# Design review: a nanobody against a histidine phosphatase family protein

The target was a histidine phosphatase family protein from Alphaproteobacteria, possibly a single domain of it. Its site was largely helical, with aromatic and aliphatic side chains bordered by charged ones.

Target sequence: MALTLLRHTTPDVAPGICYGRTDLDVVDTFAEEAARVVVSLPRIDRIFSSPLMRCASLADFVGEQTGLSPIRDDRLIEMDFGRWEMQAWGDLPRHELDAWANDFLDARPHGGESVAELTARTRAAIS

Starting nanobody: QVQLQESGGGLVQPGGSLRLSCAASGSVPDMDKVGWYRQAPGKQREQVATIPLGVPPLYADSVKGRFTISRDNAKNTVYLQMNSLKPEDTAVYYCNAITIDLLLEIYDSWGQGTQVTVSS

This is the structural model for those sequences.
């Protein structure tokens, strides 16, 4: 069993903005970006996707090209950054960023998910 | 798994500068967080500077404005430029990297450390 991981295409959000669970759409270059992704894909038999628009759009594009129907799985949603979502990284409280840096895997200063929690649910989804 | 090797430490006078390097080798995926930590004798290890992937560099208050962390992904190397060094900066400096592989296994890798001594 081989696993291929794809990152979504460019989201419609300003550079330097923190996002994870926020359901952002894609920019108008999506079709060109998605076509480049498809050219580089190995042979696949199944598609699983986060339900978020930016991920689902790519999964649907790949599904049309391959004749496969994507399966949505909430466990593949990007990290929940809690209160940090939709704020510039440069504007976040320094003491919260420091807490995160000092305990990267387990800290949740934003009130969302830790890196460890994200990794555990994603691992469960791909096992 | 990433293996880390620090270099560039040494003895320097107050006000001097040093540049530390941390070369990463082995199976070197994108490192999800890289950073420099330091430990002075009899003290706990403390964060100096870190770069989580996609996030601007984060600095300890004691070094802000004097130290600059950077990474060169082509060389798989992390740097710490240390300017305006003070005796209080004397410590062993450690490079750290956290990587998450394709199987979502988490690896927390540390170098062996490089001594920085600031004294007249």
């Amino acid at each position: 069993m081989a696993l291929t991981l794809l990152r979504h295409t460019t989201p419609d959000v300003a550079p330097g903005i923190c996002y994870g669970r926020t359901d952002l759409d894609v920019v108008d270059t999506f079709a060109e970006e998605a076509a480049r992704v498809v050219v580089s894909l190995p042979r696949i038999d199944r598609i699983f996707s986060s339900p978020l628009m930016r991920c689902a759009s790519l999964a649907d594009f790949v599904g049309e090209q391959t004749g496969l129907s994507p399966i949505r799985d909430d466990r593949l949603i990007e990290m929940d950054f809690g209160r940090w979502e939709m704020q510039a990284w440069g504007d976040l409280p320094r003491h919260e960023l420091d807490a995160w840096a000092n305990d990267f895997l387990d800290a949740r200063p934003h009130g969302g998910e830790s890196v460890a929690e994200l990794t555990a649910r994603t691992r469960a989804a791909i096992s | 798994q990433v293996q880390l090797q620090e270099s560039g430490g040494g003895l320097v006078q107050p006000g001097g500068s040093l540049r530390l390097s941390c070369a990463a080798s082995g199976s070197v995926p994108d490192m999800d967080k890289v950073g420099w930590y330091r430990q002075a004798p009899g003290k706990q290890r403390e964060q100096v500077a870190t770069i989580p992937l996609g996030v601007p560099p984060l600095y300890a208050d004691s070094v802000k404005g004097r130290f600059t962390i950077s990474r060169d992904n082509a060389k798989n190397t992390v740097y710490l430029q240390m300017n305006s060094l003070k005796p209080e900066d004397t410590a062993v400096y450690y490079c750290n990297a956290i990587t998450i592989d394709l199987l979502l296994e988490i690896y927390d890798s540390w170098g062996q450390g490089t001594q920085v001594t600031v004294s007249s």

Initially, the binder's CDR2 loop lay against target W89, L97, W100 and F104, while CDR3 reached the target helix bearing T119, T122, R123 and I126. All structures and binding effects described here were computed, not measured.

Numbering is sequential along each chain, and residues belong to the binder unless marked as the target's. Each trial modified the reference, the best design so far, and edits were carried forward only where stated.

1. V55I and I98V changed a CDR2 valine touching target W89 and W100 and a CDR3 isoleucine touching target F104 and L105. The predicted outcome for binding was essentially no change. I55 kept target W89, V98 kept target F104, and P56 left target W89, suggesting the lost packing mattered little.

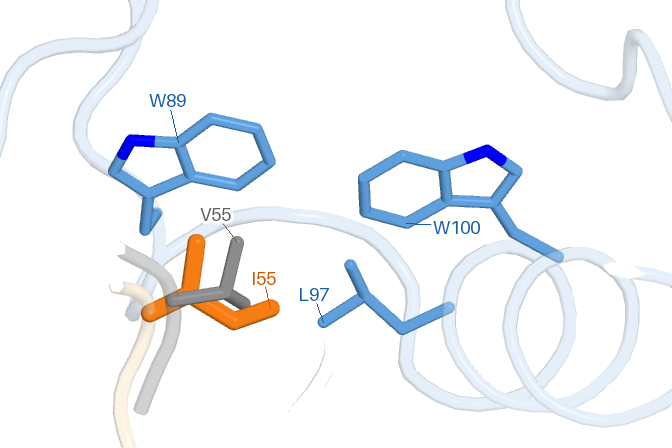
V55I beside target W89, L97 and W100, with the old side chain gray, the new orange and target residues blue. Here and below, any dashes link polar atoms that lie close in one sampled model; a bond that most other predictions lack is treated as absent in the text.

2. G54Q replaced a CDR2 glycine that grazed target W89. Versus the reference, it was predicted to bind better, and was kept. Q54 made no lasting contact, but L53 settled against target W100 and F104, while Y37 lost its hydrogen bond to target A101. Replacing flexible glycine may have reshaped the loop.

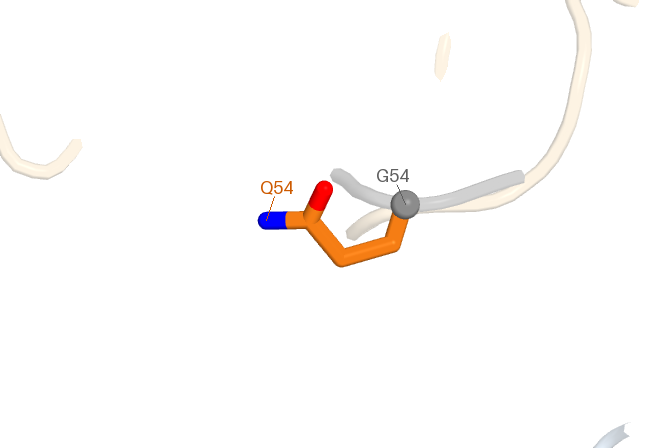
G54Q, with no target residue near enough to draw.

3. I106Y altered a CDR3 residue resting on target L105 and T119. Afterward, the modelled binder held on about as tightly as the reference. Tyrosine kept both contacts and added target V115, so the ring apparently fitted without benefit.

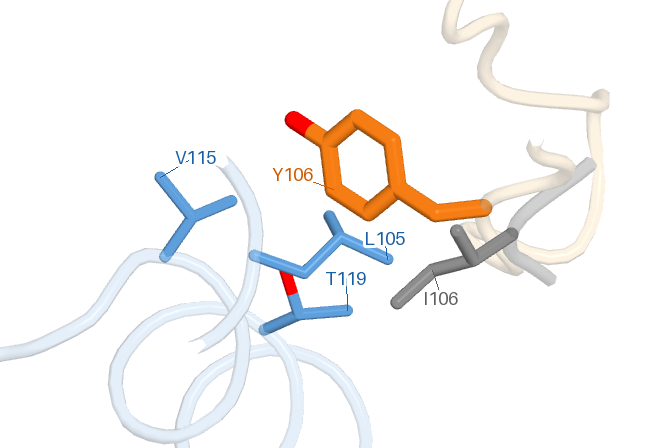
I106Y beside target L105, V115 and T119.

4. I100E and L104Q changed CDR3, where I100 brushed target V115 and T119, and L104 lay against target T122, R123 and I126. The pair was a predicted downgrade. E100 only grazed target T119; Q104 kept its neighbors but lost a backbone hydrogen bond to target R123. Polar replacements probably suited this partly nonpolar surface less well.

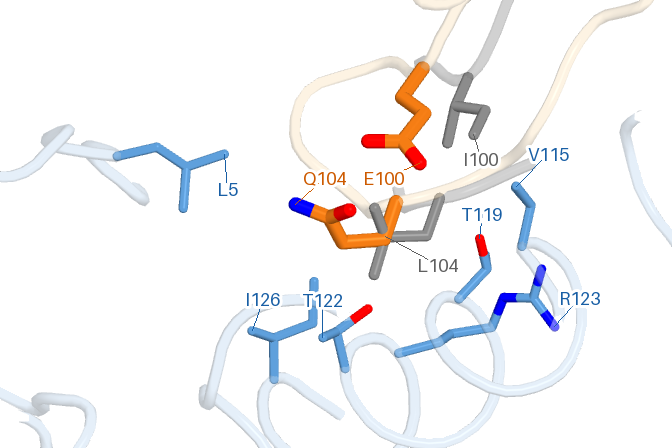
L104Q and I100E beside target V115, T119, T122, R123 and I126.

5. P52R and L102Y replaced a CDR2 proline against target W100 and F104 and a CDR3 leucine against target L5. The target was expected to find this a far looser partner. No reliable pose emerged, so contacts offered no explanation, though placing a charge in that nonpolar patch may have been costly.

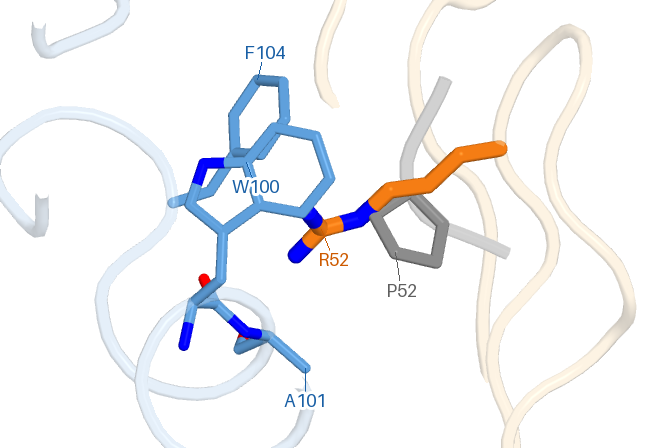
P52R beside target W100, A101 and F104.

6. Y59F and I100V changed a CDR2 tyrosine whose backbone hydrogen-bonded to target R94 and the isoleucine skimming target V115 and T119. The computed outcome was a loss in binding. F59 preserved the bond, while V100 had no stable contact, perhaps because valine was too short.

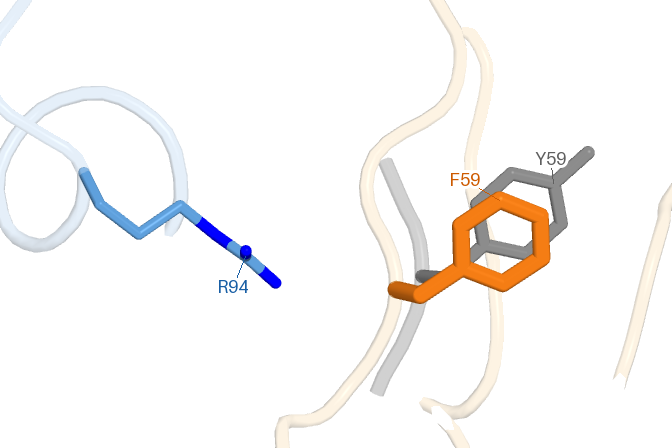
Y59F beside target R94.

7. P52L and V55A edited CDR2, where P52 met target W100 and F104, and V55 met target W89 and W100. The pair was predicted to bind better than the reference, and was kept. L52 added target A101, and A55 exchanged target W100 for L97. L53 left target F104 and, with Q54, reached target W89; P56 reached target G90. Redistributing bulk likely seated the loop better.

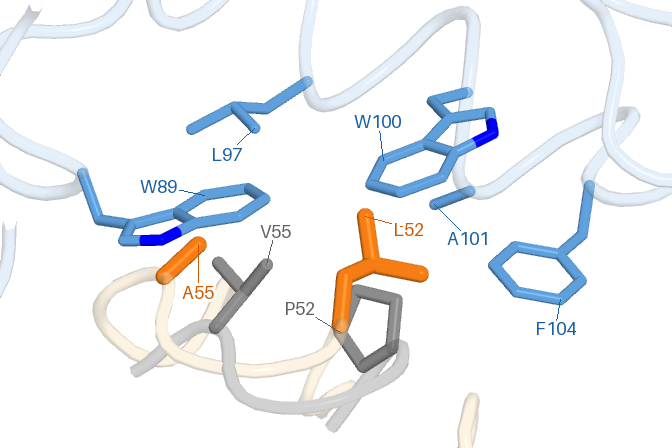
P52L and V55A beside target W89, L97, W100, A101 and F104.

8. L104F and Y107E replaced the CDR3 leucine on target T122, R123 and I126 and a tyrosine without persistent contacts. Afterward, the modelled binder held on more tightly, and both edits were kept. Binder F104 lay against target L5, T122 and I126, its backbone hydrogen-bonding to target R123, while E107 remained unengaged. Aromatic packing plausibly helped, although neither edit was tried alone.

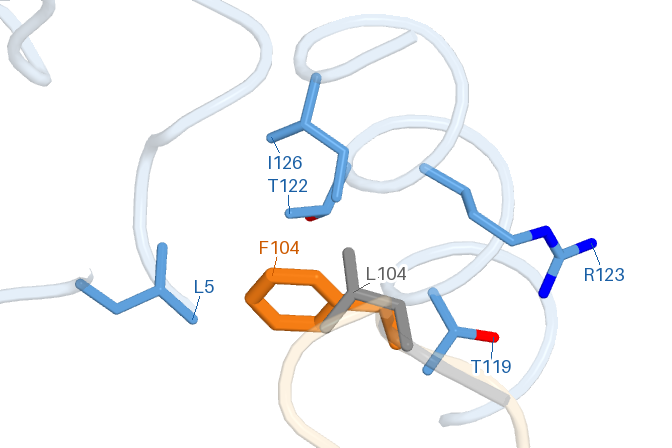
L104F beside target L5, T119, T122, R123 and I126.

9. T50Y and L102F changed a CDR2 threonine grazing target A101 and the leucine on target L5. Together they were neutral for predicted binding. Y50 hydrogen-bonded to target D98 and covered target A101, which L52 relinquished; F102 stayed on target L5. The new bonds may only have repaid the cost of displacing water.

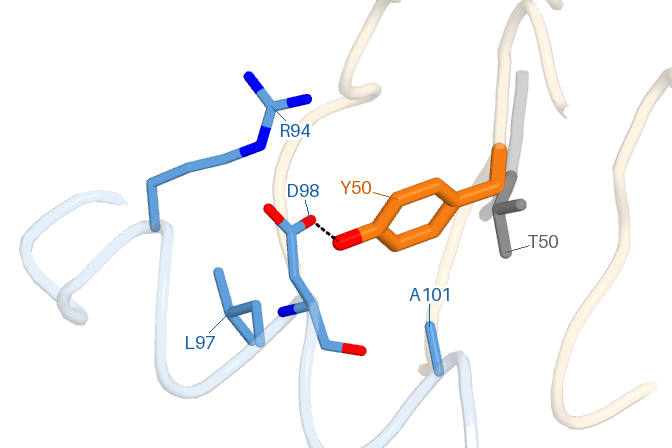
T50Y beside target R94, L97, D98 and A101.

10. Q54G and F104Y replaced the glutamine on target W89 and the phenylalanine on target L5, T122 and I126. They made a looser predicted partner. G54 only brushed target W89, L53 left it, and A55 left target L97. Y104 shifted to target T119, T122 and R123. Either renewed loop flexibility or the added hydroxyl could have disturbed nonpolar packing.

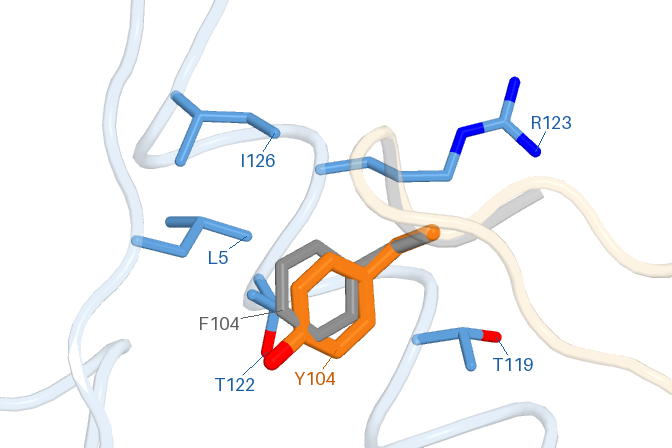
F104Y beside target L5, T119, T122, R123 and I126.

11. L52Y and F104Q changed the leucine on target W100, A101 and F104, and that same CDR3 phenylalanine. The predicted outcome was a large loss in binding. Y52 kept its partners, but L53, A55 and P56 each lost an earlier contact, and Q104 lost target L5 and I126. Tyrosine may have crowded CDR2 while glutamine supplied too little nonpolar surface.

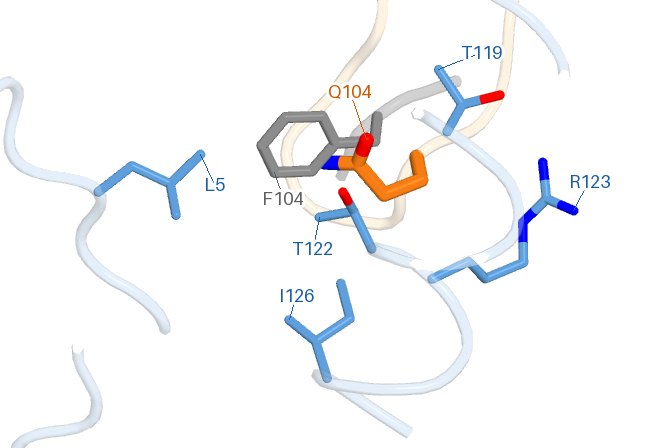
F104Q beside target L5, T119, T122, R123 and I126.

12. E105F replaced a CDR3 glutamate that by then only skimmed target R123. Versus the reference, it was computed to bind about equally well. F105 leaned on that arginine, suggesting the negative charge was dispensable here.

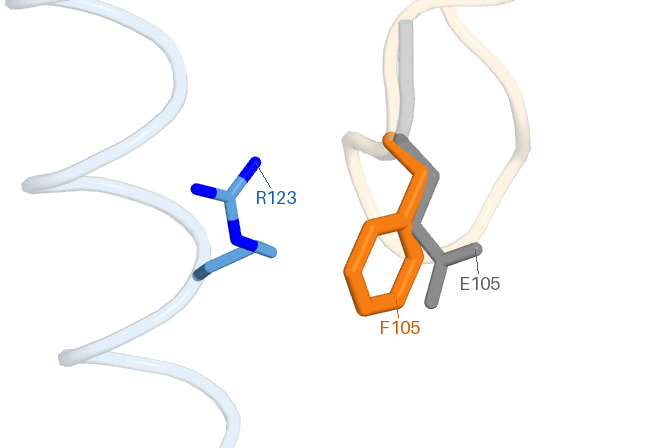
E105F beside target R123.

13. Q54I and A55Y altered neighbors on target W89, with A55 also touching target L97. Afterward, the modelled binder held on far more loosely. I54 disengaged, Y55 merely grazed target W89, and L53 and P56 lost target W89 and G90, respectively. Tyrosine was possibly too bulky for alanine's place.

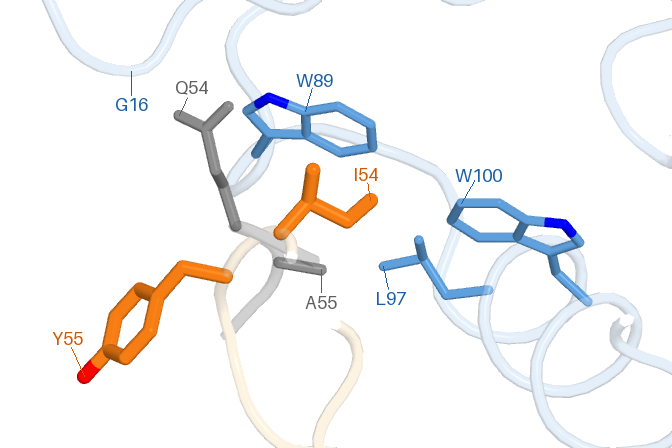
A55Y and Q54I beside target G16, W89, L97 and W100.

14. L52V and P56I replaced the leucine on target W100, A101 and F104 and the CDR2 proline on target G90. This was a downgrade to predicted binding. V52 kept its partners, but I56 only brushed target G90 and L97, and L53 left target W89. Shorter reach or lost proline rigidity may have unsettled the loop.

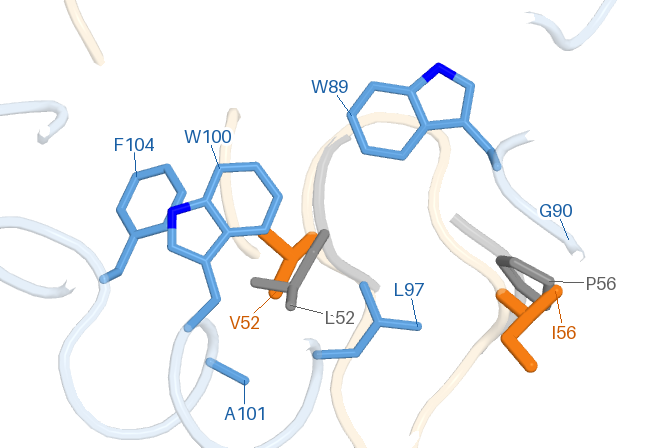
L52V and P56I beside target W89, G90, L97, W100, A101 and F104.

15. P56G and L103I changed the proline on target G90 and a CDR3 leucine lightly touching target L3, R123 and I126. The target was expected to find this a much looser partner. I103 settled on target I126, but G56 disengaged and A55 lost target L97, again hinting that proline shaped CDR2.

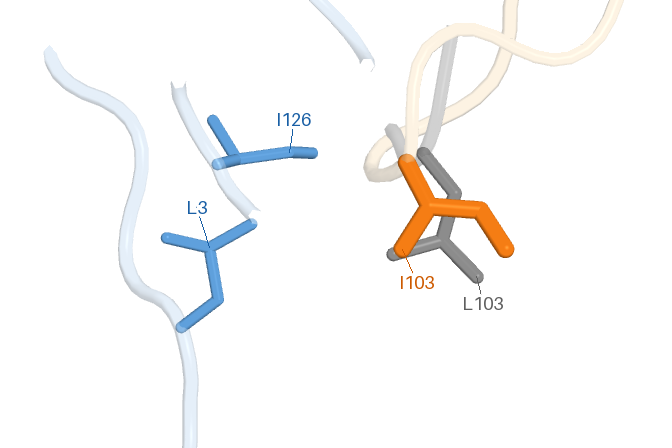
L103I beside target L3 and I126.

16. I98G and L102G removed CDR3 side chains resting on target F104 and L5, respectively. The predicted outcome was improved binding, and both were kept. The pose shifted: G98 only grazed target F104, while hydrogen bonds joined the G102 backbone to target R123, framework Y37 to target A101, and framework Q47 to target D98. Some packing disappeared, including binder F104 on target T122. Trimming CDR3 perhaps allowed a better overall fit.

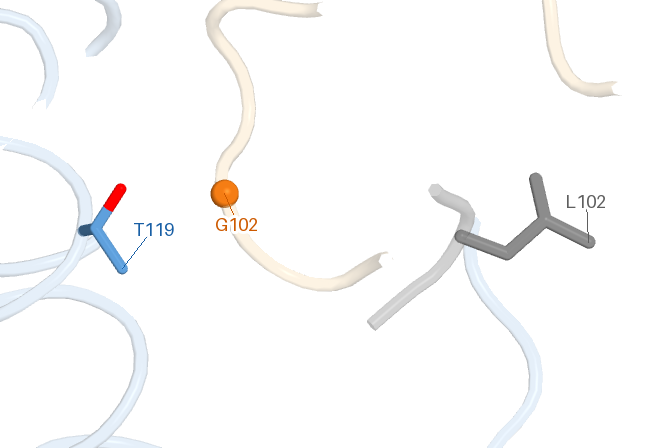
L102G beside target T119, with the old binder laid onto the new pose.

17. L58T and D108Y replaced a CDR2 leucine on target R94 and L97 and a CDR3 aspartate on target L105. The pair was a computed downgrade. T58 touched target L97, D98 and A101, and Y108 disengaged. K33 and Y37 lost their hydrogen bonds to the target A101 backbone, which plausibly contributed.

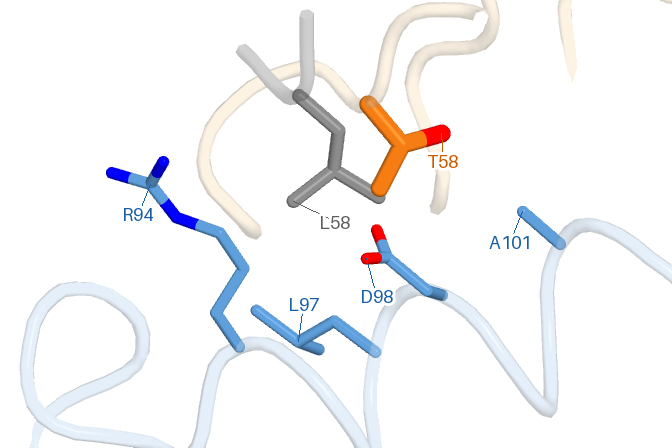
L58T beside target R94, L97, D98 and A101.

18. L58Y and F104S changed that same leucine and the CDR3 phenylalanine, by then just grazing target R123. They yielded a looser predicted partner. S104 made only glancing contacts, while Y58 moved onto target D98, A101 and N102, hydrogen-bonding to the last. K33 and Y37 again lost target A101, suggesting that replacements at 58 intruded on their bonds.

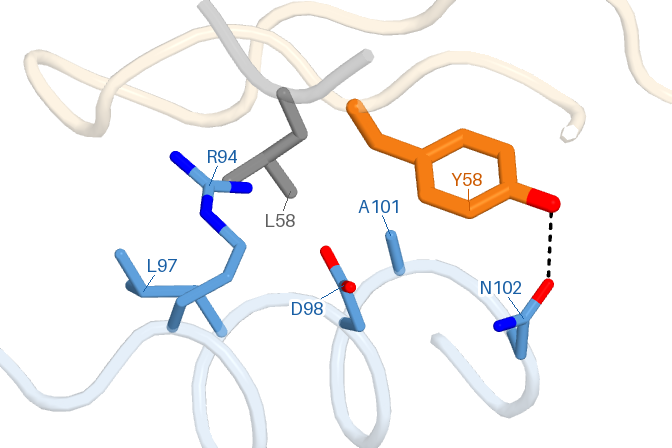
L58Y beside target R94, L97, D98, A101 and N102.

The best design came from trial 16 and carried P52L, G54Q, V55A, I98G, L102G, L104F and Y107E. It was predicted to bind far better than the start, with a confidently modelled interface.

Final nanobody: QVQLQESGGGLVQPGGSLRLSCAASGSVPDMDKVGWYRQAPGKQREQVATILLQAPPLYADSVKGRFTISRDNAKNTVYLQMNSLKPEDTAVYYCNAGTIDGLFEIEDSWGQGTQVTVSS

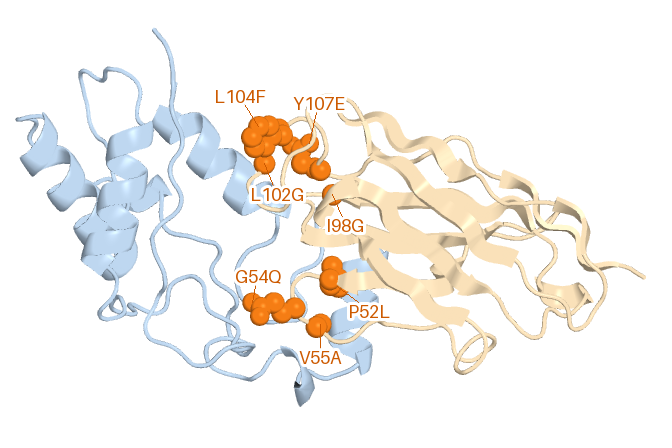
The final complex, with the target pale blue, the binder pale orange and side chains changed from the start as orange spheres.

Overall, the predictions favored a compact, mostly nonpolar CDR2 over the patch around target W89, L97, W100 and F104: leucines at 52, 53 and 58, glutamine at 54, alanine at 55 and proline at 56. Beside it, polar K33 and Y37 hydrogen-bonded to the target A101 backbone, and Q47 to target D98. In CDR3 they favored nonpolar I100 against target M79, W100, F104 and V115, L103 against target L5, T122 and I126, and glycines at 98 and 102, with acidic E107 pairing with target R123. Phenylalanine remained the preferred residue at binder 104, though its final contacts did not explain why.

The predictions disfavored designs with arginine, tyrosine or valine at 52, glycine or isoleucine at 54, tyrosine at 55, replacements for P56, L58 or I100, or polar residues at 104. Apart from glutamine over glycine at 54, these preferences came from paired edits or modelled contacts, so each residue's share remained an inference.